# Lipoate–protein ligase: notes on a nanobody interface

The surface covered here is mostly β-strand, with lysines standing among serines and a greasy patch along one side. Two loops border it, and a lysine from a helix reaches its edge. The target is lipoate–protein ligase from a Thorarchaeota archaeon, and the binder is a nanobody of 121 residues. The structures are models, and each effect on binding comes from a computed interface score, not from an experiment.

Target: MRHNAVEFPEVGIVHKSSYKVPGGKLIKVSLEVEDRQISRILITGDFFIHPESTLPEIEENLIGCTLDKDEITEVIQSSLDARNAYPVGFTASDMAHAILKAFD

Starting nanobody: QVQLQESGGGLEQPGGSLRLSCATSGVTFDIWETGWYRQAPGKQRELVATFLEDGVKDYADFVEGRFTISRDNAKNTVYLQMNGLRPEDTAVYYCHAELFDERSLRGENYWGQGTQVTVSS

Co-folded model of the target and the binder:
């Protein structure tokens, strides 16, 4: 954990990945990790989610997650379920895979 | 400043071949994705072939094995070998690069000026 003066750089490690889901769509992930937890994340790609506002909710709900596939998958799936969302071109597990691929 | 310079376009007969080149300069950030798009008159720009960050190649379905993307990292150059050309391949071909900006976590897209490929009927 880093503090304090504007002169000191923030402590965050940035990662990115691209993952083409077999039979599906491209998922692109960029994220920052602090204290072994996701502190920022953006997810893009040529997949689709109905309603589209579901994706920002997924991103927000992933903040604070550890780098555990089951935890990440559950958060993604719960976010989809909460909106009765319909993903096209990926599953929650595919997206979790794309996230963890950033650390290969 | 980032610059992408295409070359290698021209006029060819059906069944012929062309090799497109794209030299990249001025890059100070990581390249997330690089490849080729094309735009025919009256149509939207569409993906042809791309290198993903992990080196995986992705091709549009219409390529049907006829084109091959490659790169020479020492020359910062991406190539598109186009074989079996057809009249419907007639288009302006654009080099594309997406650079990753660590501060915003976003990709920034850059395009070349385009090179014309014309396949006569």
């Amino acid at each position: 954990m880093r503090h304090n003066a504007v002169e000191f750089p923030e402590v965050g490690i940035v990662h990115k990945s691209s993952y083409k889901v077999p039979g599906g769509k491209l998922i692109k992930v960029s994220l920052e990790v602090e204290d072994r937890q996701i502190s920022r994340i953006l997810i893009t790609g040529d997949f689709f989610i109905h309603p589209e506002s579901t994706l920002p909710e997924i991103e927000e709900n992933l903040i604070g997650c550890t780098l555990d596939k089951d935890e990440i998958t559950e958060v993604i799936q719960s976010s989809l379920d909460a909106r009765n969302a319909y993903p096209v071109g990926f599953t929650a597990s595919d997206m979790a895979h794309a996230i963890l691929k950033a650390f290969d | 400043q980032v610059q992408l310079q295409e070359s290698g376009g021209g006029l060819e007969q059906p069944g012929g071949s062309l090799r497109l080149s794209c030299a990249t300069s001025g890059v100070t950030f990581d390249i997330w994705e690089t490849g080729w798009y094309r735009q025919a008159p009256g149509k939207q720009r569409e993906l042809v072939a791309t290198f993903l960050e992990d080196g995986v190649k992705d091709y549009a379905d219409f390529v049907e094995g006829r084109f091959t993307i490659s790169r020479d990292n020492a020359k910062n150059t991406v190539y598109l070998q186009m074989n079996g050309l057809r009249p419907e391949d007639t288009a302006v071909y654009y080099c594309h690069a997406e650079l990753f900006d660590e501060r915003s976590l976003r990709g920034e897209n850059y395009w070349g000026q385009g090179t014309q490929v014309t396949v006569s009927s």

Both chains are numbered sequentially as shown. In the starting model, the binder's acids face the target's lysines: D30 and E53 pair with K16, E33 and E98 with K28, D58 with K20, and D54 with K101. W32 in CDR1 lies over K16, K28, V29 and S30. In CDR3, F100 and L105 cover the greasier side around V14, S30, L31 and L42. Each round tests replacements on the template, the best design so far.

## 1. S104P + L105P

Both replacements are in CDR3 of the starting design. S104 only grazes the target's R40 and L42. L105 does much more: it rests against V14, S30, L31, R40 and L42, and its backbone hydrogen-bonds to S30.

By the model, the double variant is far less likely to bind, and the template stays. The prediction no longer places the binder reliably, so no new contacts can be read. Proline is smaller than leucine and stiffens the backbone, which may cost the loop its fit, but the two changes can't be separated.

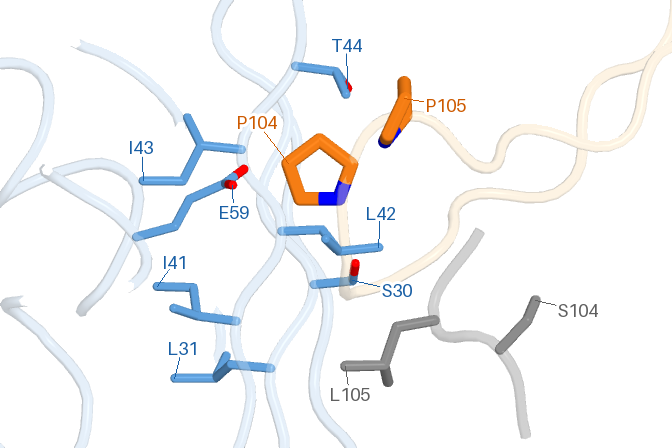
S104P + L105P laid onto the earlier pose, with the old side chains gray, the new ones orange and target residues including S30, L31 and L42 blue. Dashes in these pictures mark polar contacts in a single prediction; the text goes by what most predictions agree on, which may be fewer bonds.

## 2. L52G + E98D

L52 in CDR2 sits against the target's S18 and L26, while E98 in CDR3 forms a salt bridge with K28. Glycine removes the first side chain entirely. Aspartate keeps the second one's charge but is shorter.

This pair is also far less likely to bind, by the model, and the template is unchanged. The binder's placement is again uncertain. Lost greasy contact at 52 or shorter reach at 98 could each contribute, and nothing here tells them apart.

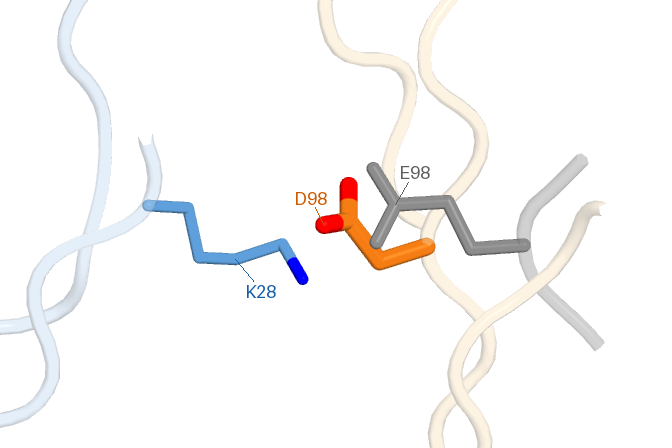
Close-up of E98D beside the target's K28.

## 3. E33K + R106G

E33 in CDR1 forms a salt bridge with the target's K28. R106, near the end of CDR3, lies against L42. The replacements reverse the charge at 33 and remove the side chain at 106.

The model rates the variant far less likely to bind, so the template holds. No trustworthy pose comes out. A lysine facing K28 would put like charges together, a probable penalty, though the share due to R106G is unknown.

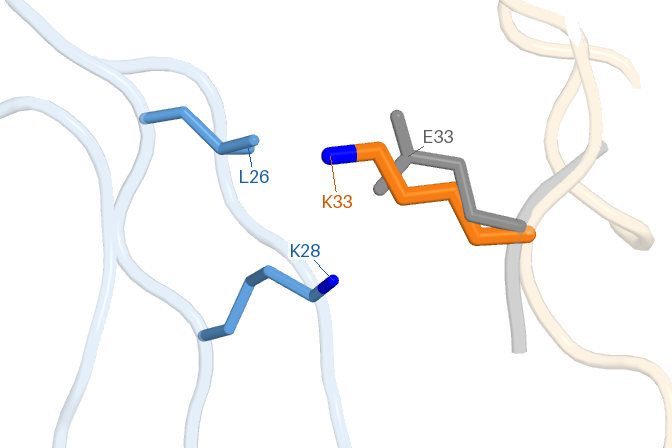
E33K laid onto the earlier pose, near the target's L26 and K28.

## 4. L105I

Here L105, with its greasy contacts and its backbone hydrogen bond to S30, becomes isoleucine, a side chain of the same size but a different shape.

The change makes the design far less likely to bind, by the model, and it is not kept. Yet I105 retains the backbone hydrogen bond and still covers S30, L31, R40 and L42, trading V14 for I41. The binder shifts, D30 loses its salt bridge with K16, and W32 leaves V29 and S30. The contacts at 105 itself don't explain so large a drop.

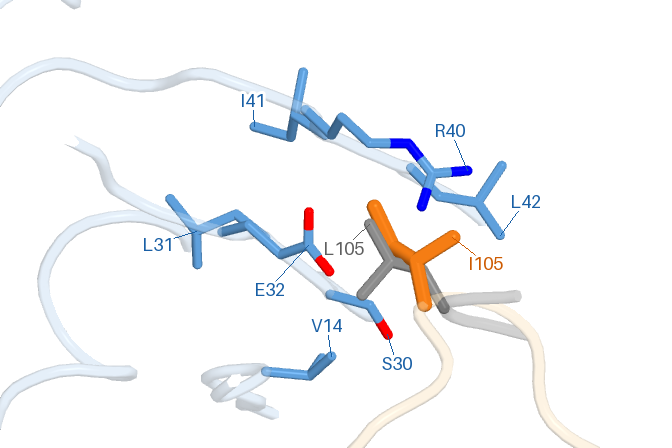
Close-up of L105I among target residues including V14, S30, L31, I41 and L42.

## 5. D58N + L105I

The same isoleucine is tried again, now with a second replacement in CDR2. D58 forms a salt bridge with the target's K20, and asparagine is about the same size but uncharged.

Together the two are more likely to bind than the template, by the model, and both are carried forward. N58 now lies against K20 without a salt bridge. I105 keeps its backbone hydrogen bond to S30 and touches S30, L31, R40 and I41. W32 moves onto S17 and S18, and E33 gains a hydrogen bond to S18, while D30 again loses K16. Since L105I alone does badly, the comparison points to D58N as the helpful partner, although the contacts don't show plainly why.

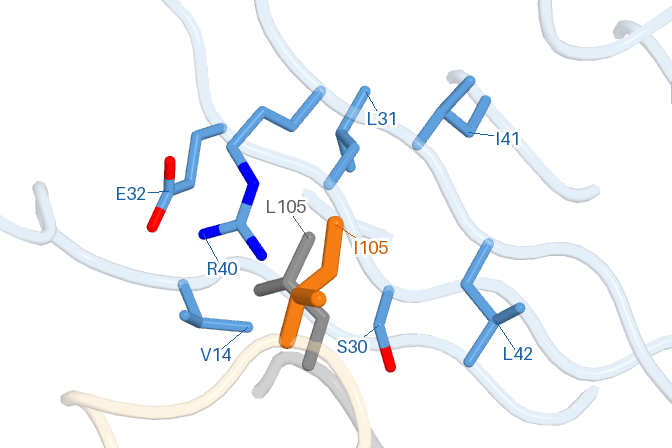
Close-up of L105I, from the paired variant, among target residues including V14, S30, L31 and I41.

## 6. R103G

R103 in CDR3 makes only light contact with the target's V11 and V14. Glycine takes away both its charge and its side chain.

The variant is far less likely to bind, by the model, and the template keeps R103. G103 has no lasting contact with the target. The binder shifts: W32 leaves S18, and in the framework Q44 leaves F48 and E46 loses a salt bridge with K25. The arginine touched so little that its own contacts can't account for the result.

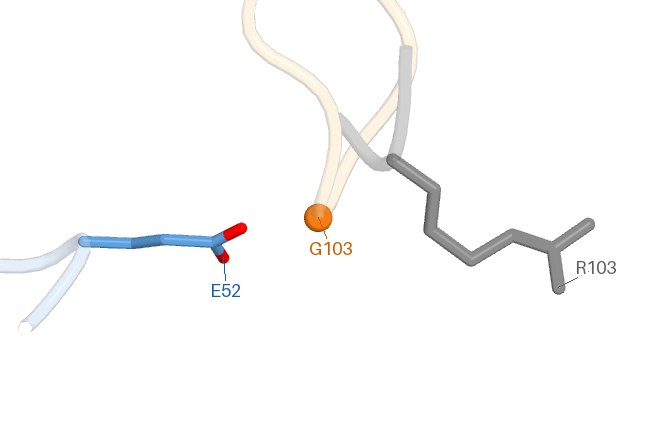
R103G, with the old binder laid onto the new pose, near the target's E52.

## 7. L52F

In the current template, L52 rests on the target's S18. Phenylalanine is larger and aromatic.

By the model, this replacement leaves the design far less likely to bind, and it is dropped. F52 actually reaches more of the target, touching S18, L26 and K28. Meanwhile W32 leaves S18, E33 loses its hydrogen bond there, and Q44 leaves F48. The added bulk may be displacing better-placed neighbours.

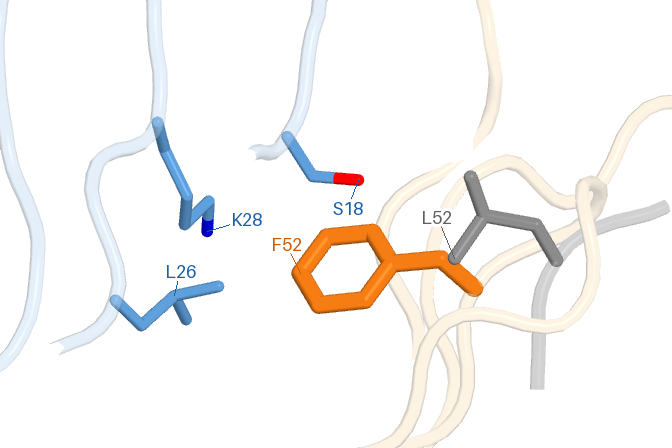
Close-up of L52F beside the target's S18, L26 and K28.

## 8. L52T

The same leucine over S18 is now replaced by threonine, which is smaller and polar.

This time the design is more likely to bind, by the model, and T52 joins the template. T52 itself makes only slight contact with S18. Nearby, N58 gains a hydrogen bond to the backbone of K20 and covers L26. The losses are the same three seen in round 6, at W32, Q44 and E46, so those contacts alone are poor guides to the outcome. A smaller side chain at 52 may leave N58 more room.

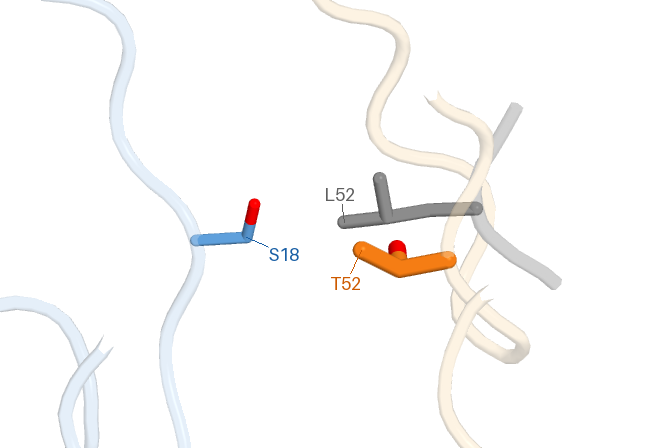
Close-up of L52T beside the target's S18.

## 9. E53D

E53 is next to T52 in CDR2 and has no lasting contact with the target in this template. Aspartate shortens the side chain and keeps its charge.

The model sees practically no difference in how likely the design is to bind, and the template stays as it is. D53 has no lasting contact either, which fits the flat result.

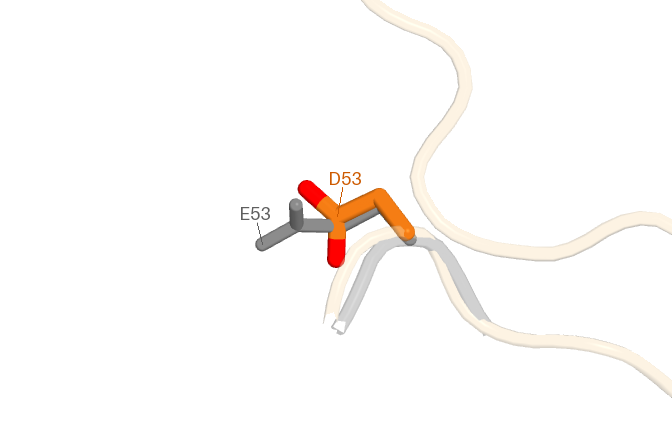
Close-up of E53D, with no target residue near enough to be drawn.

## 10. E33D + T52H

E33 now hydrogen-bonds to the target's S18 and keeps its salt bridge with K28. T52 lightly touches S18. One replacement shortens the acid, and the other puts a larger ring at 52.

The pair is far less likely to bind, by the model, and neither change is kept. The binder can't be placed with confidence. Shorter reach at 33 and extra bulk at 52 are both plausible causes, and this round doesn't separate them.

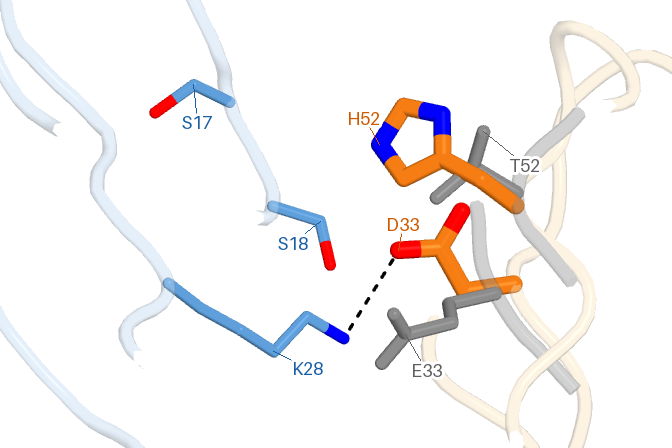
Close-up of E33D + T52H near the target's S17, S18 and K28.

## 11. V56L + N58W

V56 in CDR2 grazes the target's S18 and K101. N58 is busier: it hydrogen-bonds to S18 and to the backbone of K20, and lies against K20 and L26. Both replacements are larger, and tryptophan much more so.

The model makes this variant far less likely to bind, and the template is retained. It offers no dependable pose. Tryptophan can't easily replace asparagine's polar contacts and may be too large for the site, but V56L could also contribute.

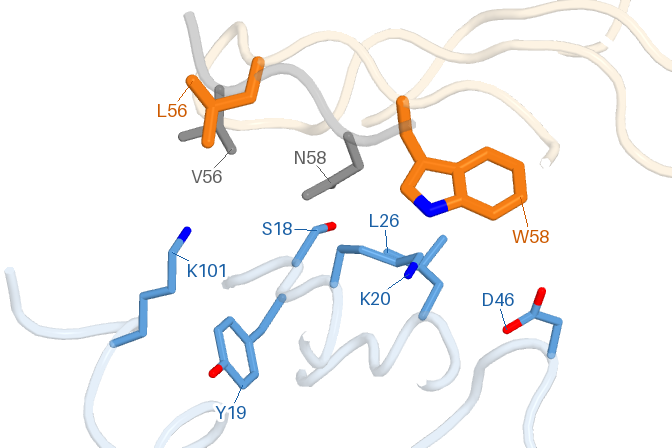
Close-up of V56L + N58W near target residues including S18, K20, L26 and K101.

## 12. N58D

This replacement restores the aspartate of the starting design at 58, now with T52 and I105 in place. N58 has the same contacts as in round 11.

The design becomes far less likely to bind, by the model, so N58 stays. D58 regains a salt bridge with K20 and still touches L26, but it also sits near the target's D46. W32 gains K28 and V29 and T52 settles on S18, while E33 loses its hydrogen bond to S18 and L47 leaves L26. Repulsion between D58 and D46 probably offsets some of the attraction to K20.

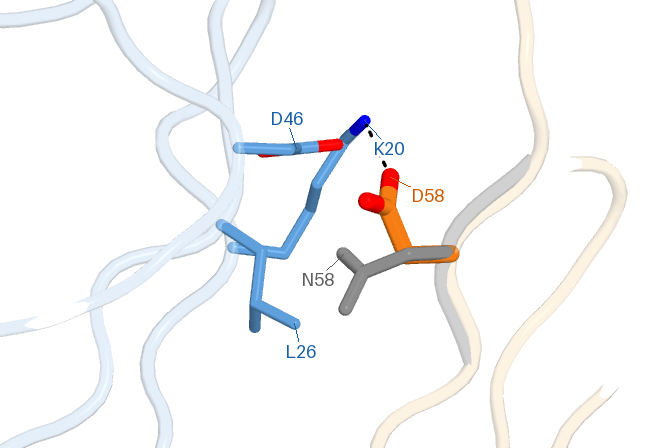
N58D, with the old binder laid onto the new pose, near the target's K20, L26 and D46.

## 13. R103G

The glycine from round 6 returns, this time beside T52 instead of L52. R103 lightly touches the target's V11, E32 and R40.

Now it is more likely to bind than the template, by the model, and G103 is carried forward. It makes light contact with V11, G12, V14, E32 and R40, and the pose holds. Such small changes don't explain the gain. What the two rounds do show is that the effect of glycine here depends on the rest of the design.

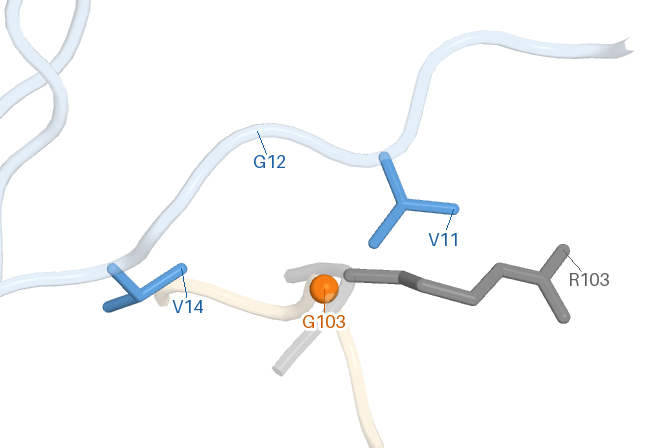
Close-up of R103G near the target's V11, G12 and V14.

## 14. N58D

Aspartate is tried at 58 once more, with G103 in the template. N58 hydrogen-bonds to S18 and to the backbones of S18 and K20, and covers K20 and L26.

Again the variant is far less likely to bind, by the model, and asparagine remains. D58 forms the salt bridge with K20 and again lies close to D46. T52 and D54 gain hydrogen bonds around S18, but E33 loses its own, L47 leaves L26, and D61 gives up a salt bridge with K20. As in round 12, the nearby like charge is a likely part of the cost.

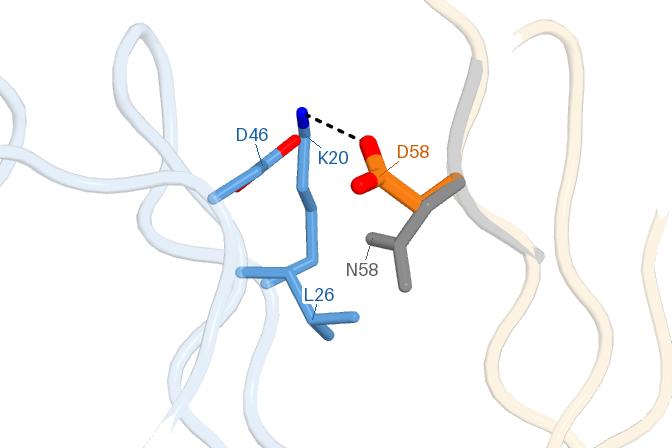
N58D in the G103 template, with the old binder laid onto the new pose, near the target's K20, L26 and D46.

## 15. E33D

This round tests the shorter acid at 33 by itself. E33 hydrogen-bonds to the target's S18 and forms a salt bridge with K28.

On its own, E33D leaves the design far less likely to bind, by the model, and E33 stays. D33 has no lasting contact with the target. W32 also leaves K16 and S17, and N58 loses its hydrogen bond to the backbone of S18. The charge is unchanged, so the shorter side chain is the likely problem.

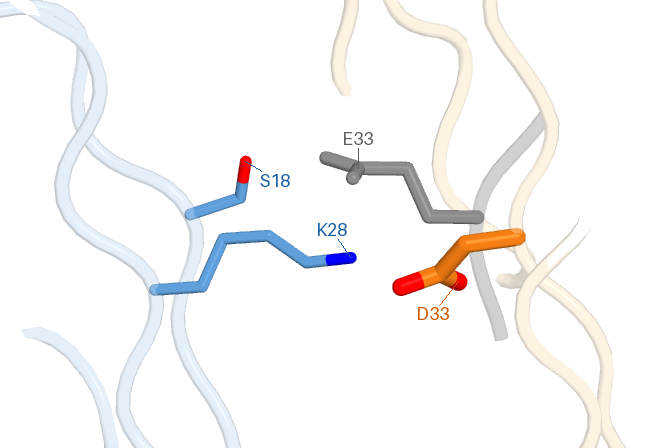
Close-up of E33D near the target's S18 and K28.

## 16. I105L

The starting leucine returns at 105. I105 covers S30, L31, R40, I41 and L42, and its backbone hydrogen-bonds to S30.

Leucine is about as likely to bind as isoleucine here, by the model, so the template doesn't change. L105 makes the same contacts, including the backbone hydrogen bond, which fits the even result.

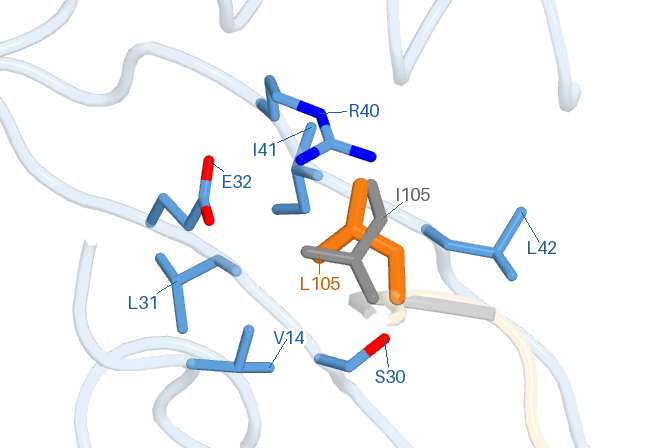
Close-up of I105L among target residues including S30, L31, I41 and L42.

## The final design

The best design is the template from round 13. It carries L52T, D58N, R103G and L105I, and is predicted to be far more likely to bind than the starting nanobody.

Final nanobody: QVQLQESGGGLEQPGGSLRLSCATSGVTFDIWETGWYRQAPGKQRELVATFTEDGVKNYADFVEGRFTISRDNAKNTVYLQMNGLRPEDTAVYYCHAELFDEGSIRGENYWGQGTQVTVSS

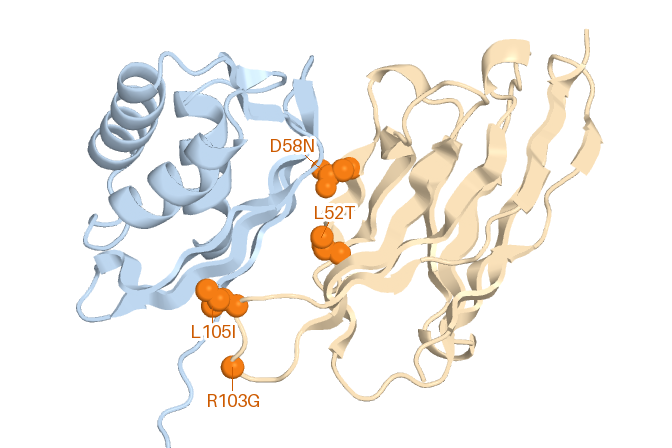
The whole final complex, with the target pale blue, the binder pale orange and the side chains that differ from the start shown as orange spheres.

## What this target wants from a binder

The predictions favor an acid with enough reach at 33, where glutamate meets both S18 and K28. Aspartate fails there even alone. At 58 they favor a neutral, polar side chain of modest size: asparagine serves S18, K20 and L26, while aspartate brings a charge close to D46. Pairing every lysine with an acid is therefore too simple a rule.

At 105, a greasy, branched side chain suits the patch from S30 to L42. Leucine and isoleucine are interchangeable in the final design, though not in the starting one. At 52, small and polar threonine is favored over leucine, and phenylalanine is disfavored. Glycine and histidine were tried only alongside other changes, so their own effects remain open.

Glycine at 103 helps only in the later template, so it is worth retesting whenever its surroundings change. Position 53 tolerates either acid. W32 and F100 cover K16 and its neighbours in the final model, and E98 pairs with K28. The first two were never replaced, and E98 and R106 were changed only in pairs, so keeping all four is a cautious choice, not a tested rule.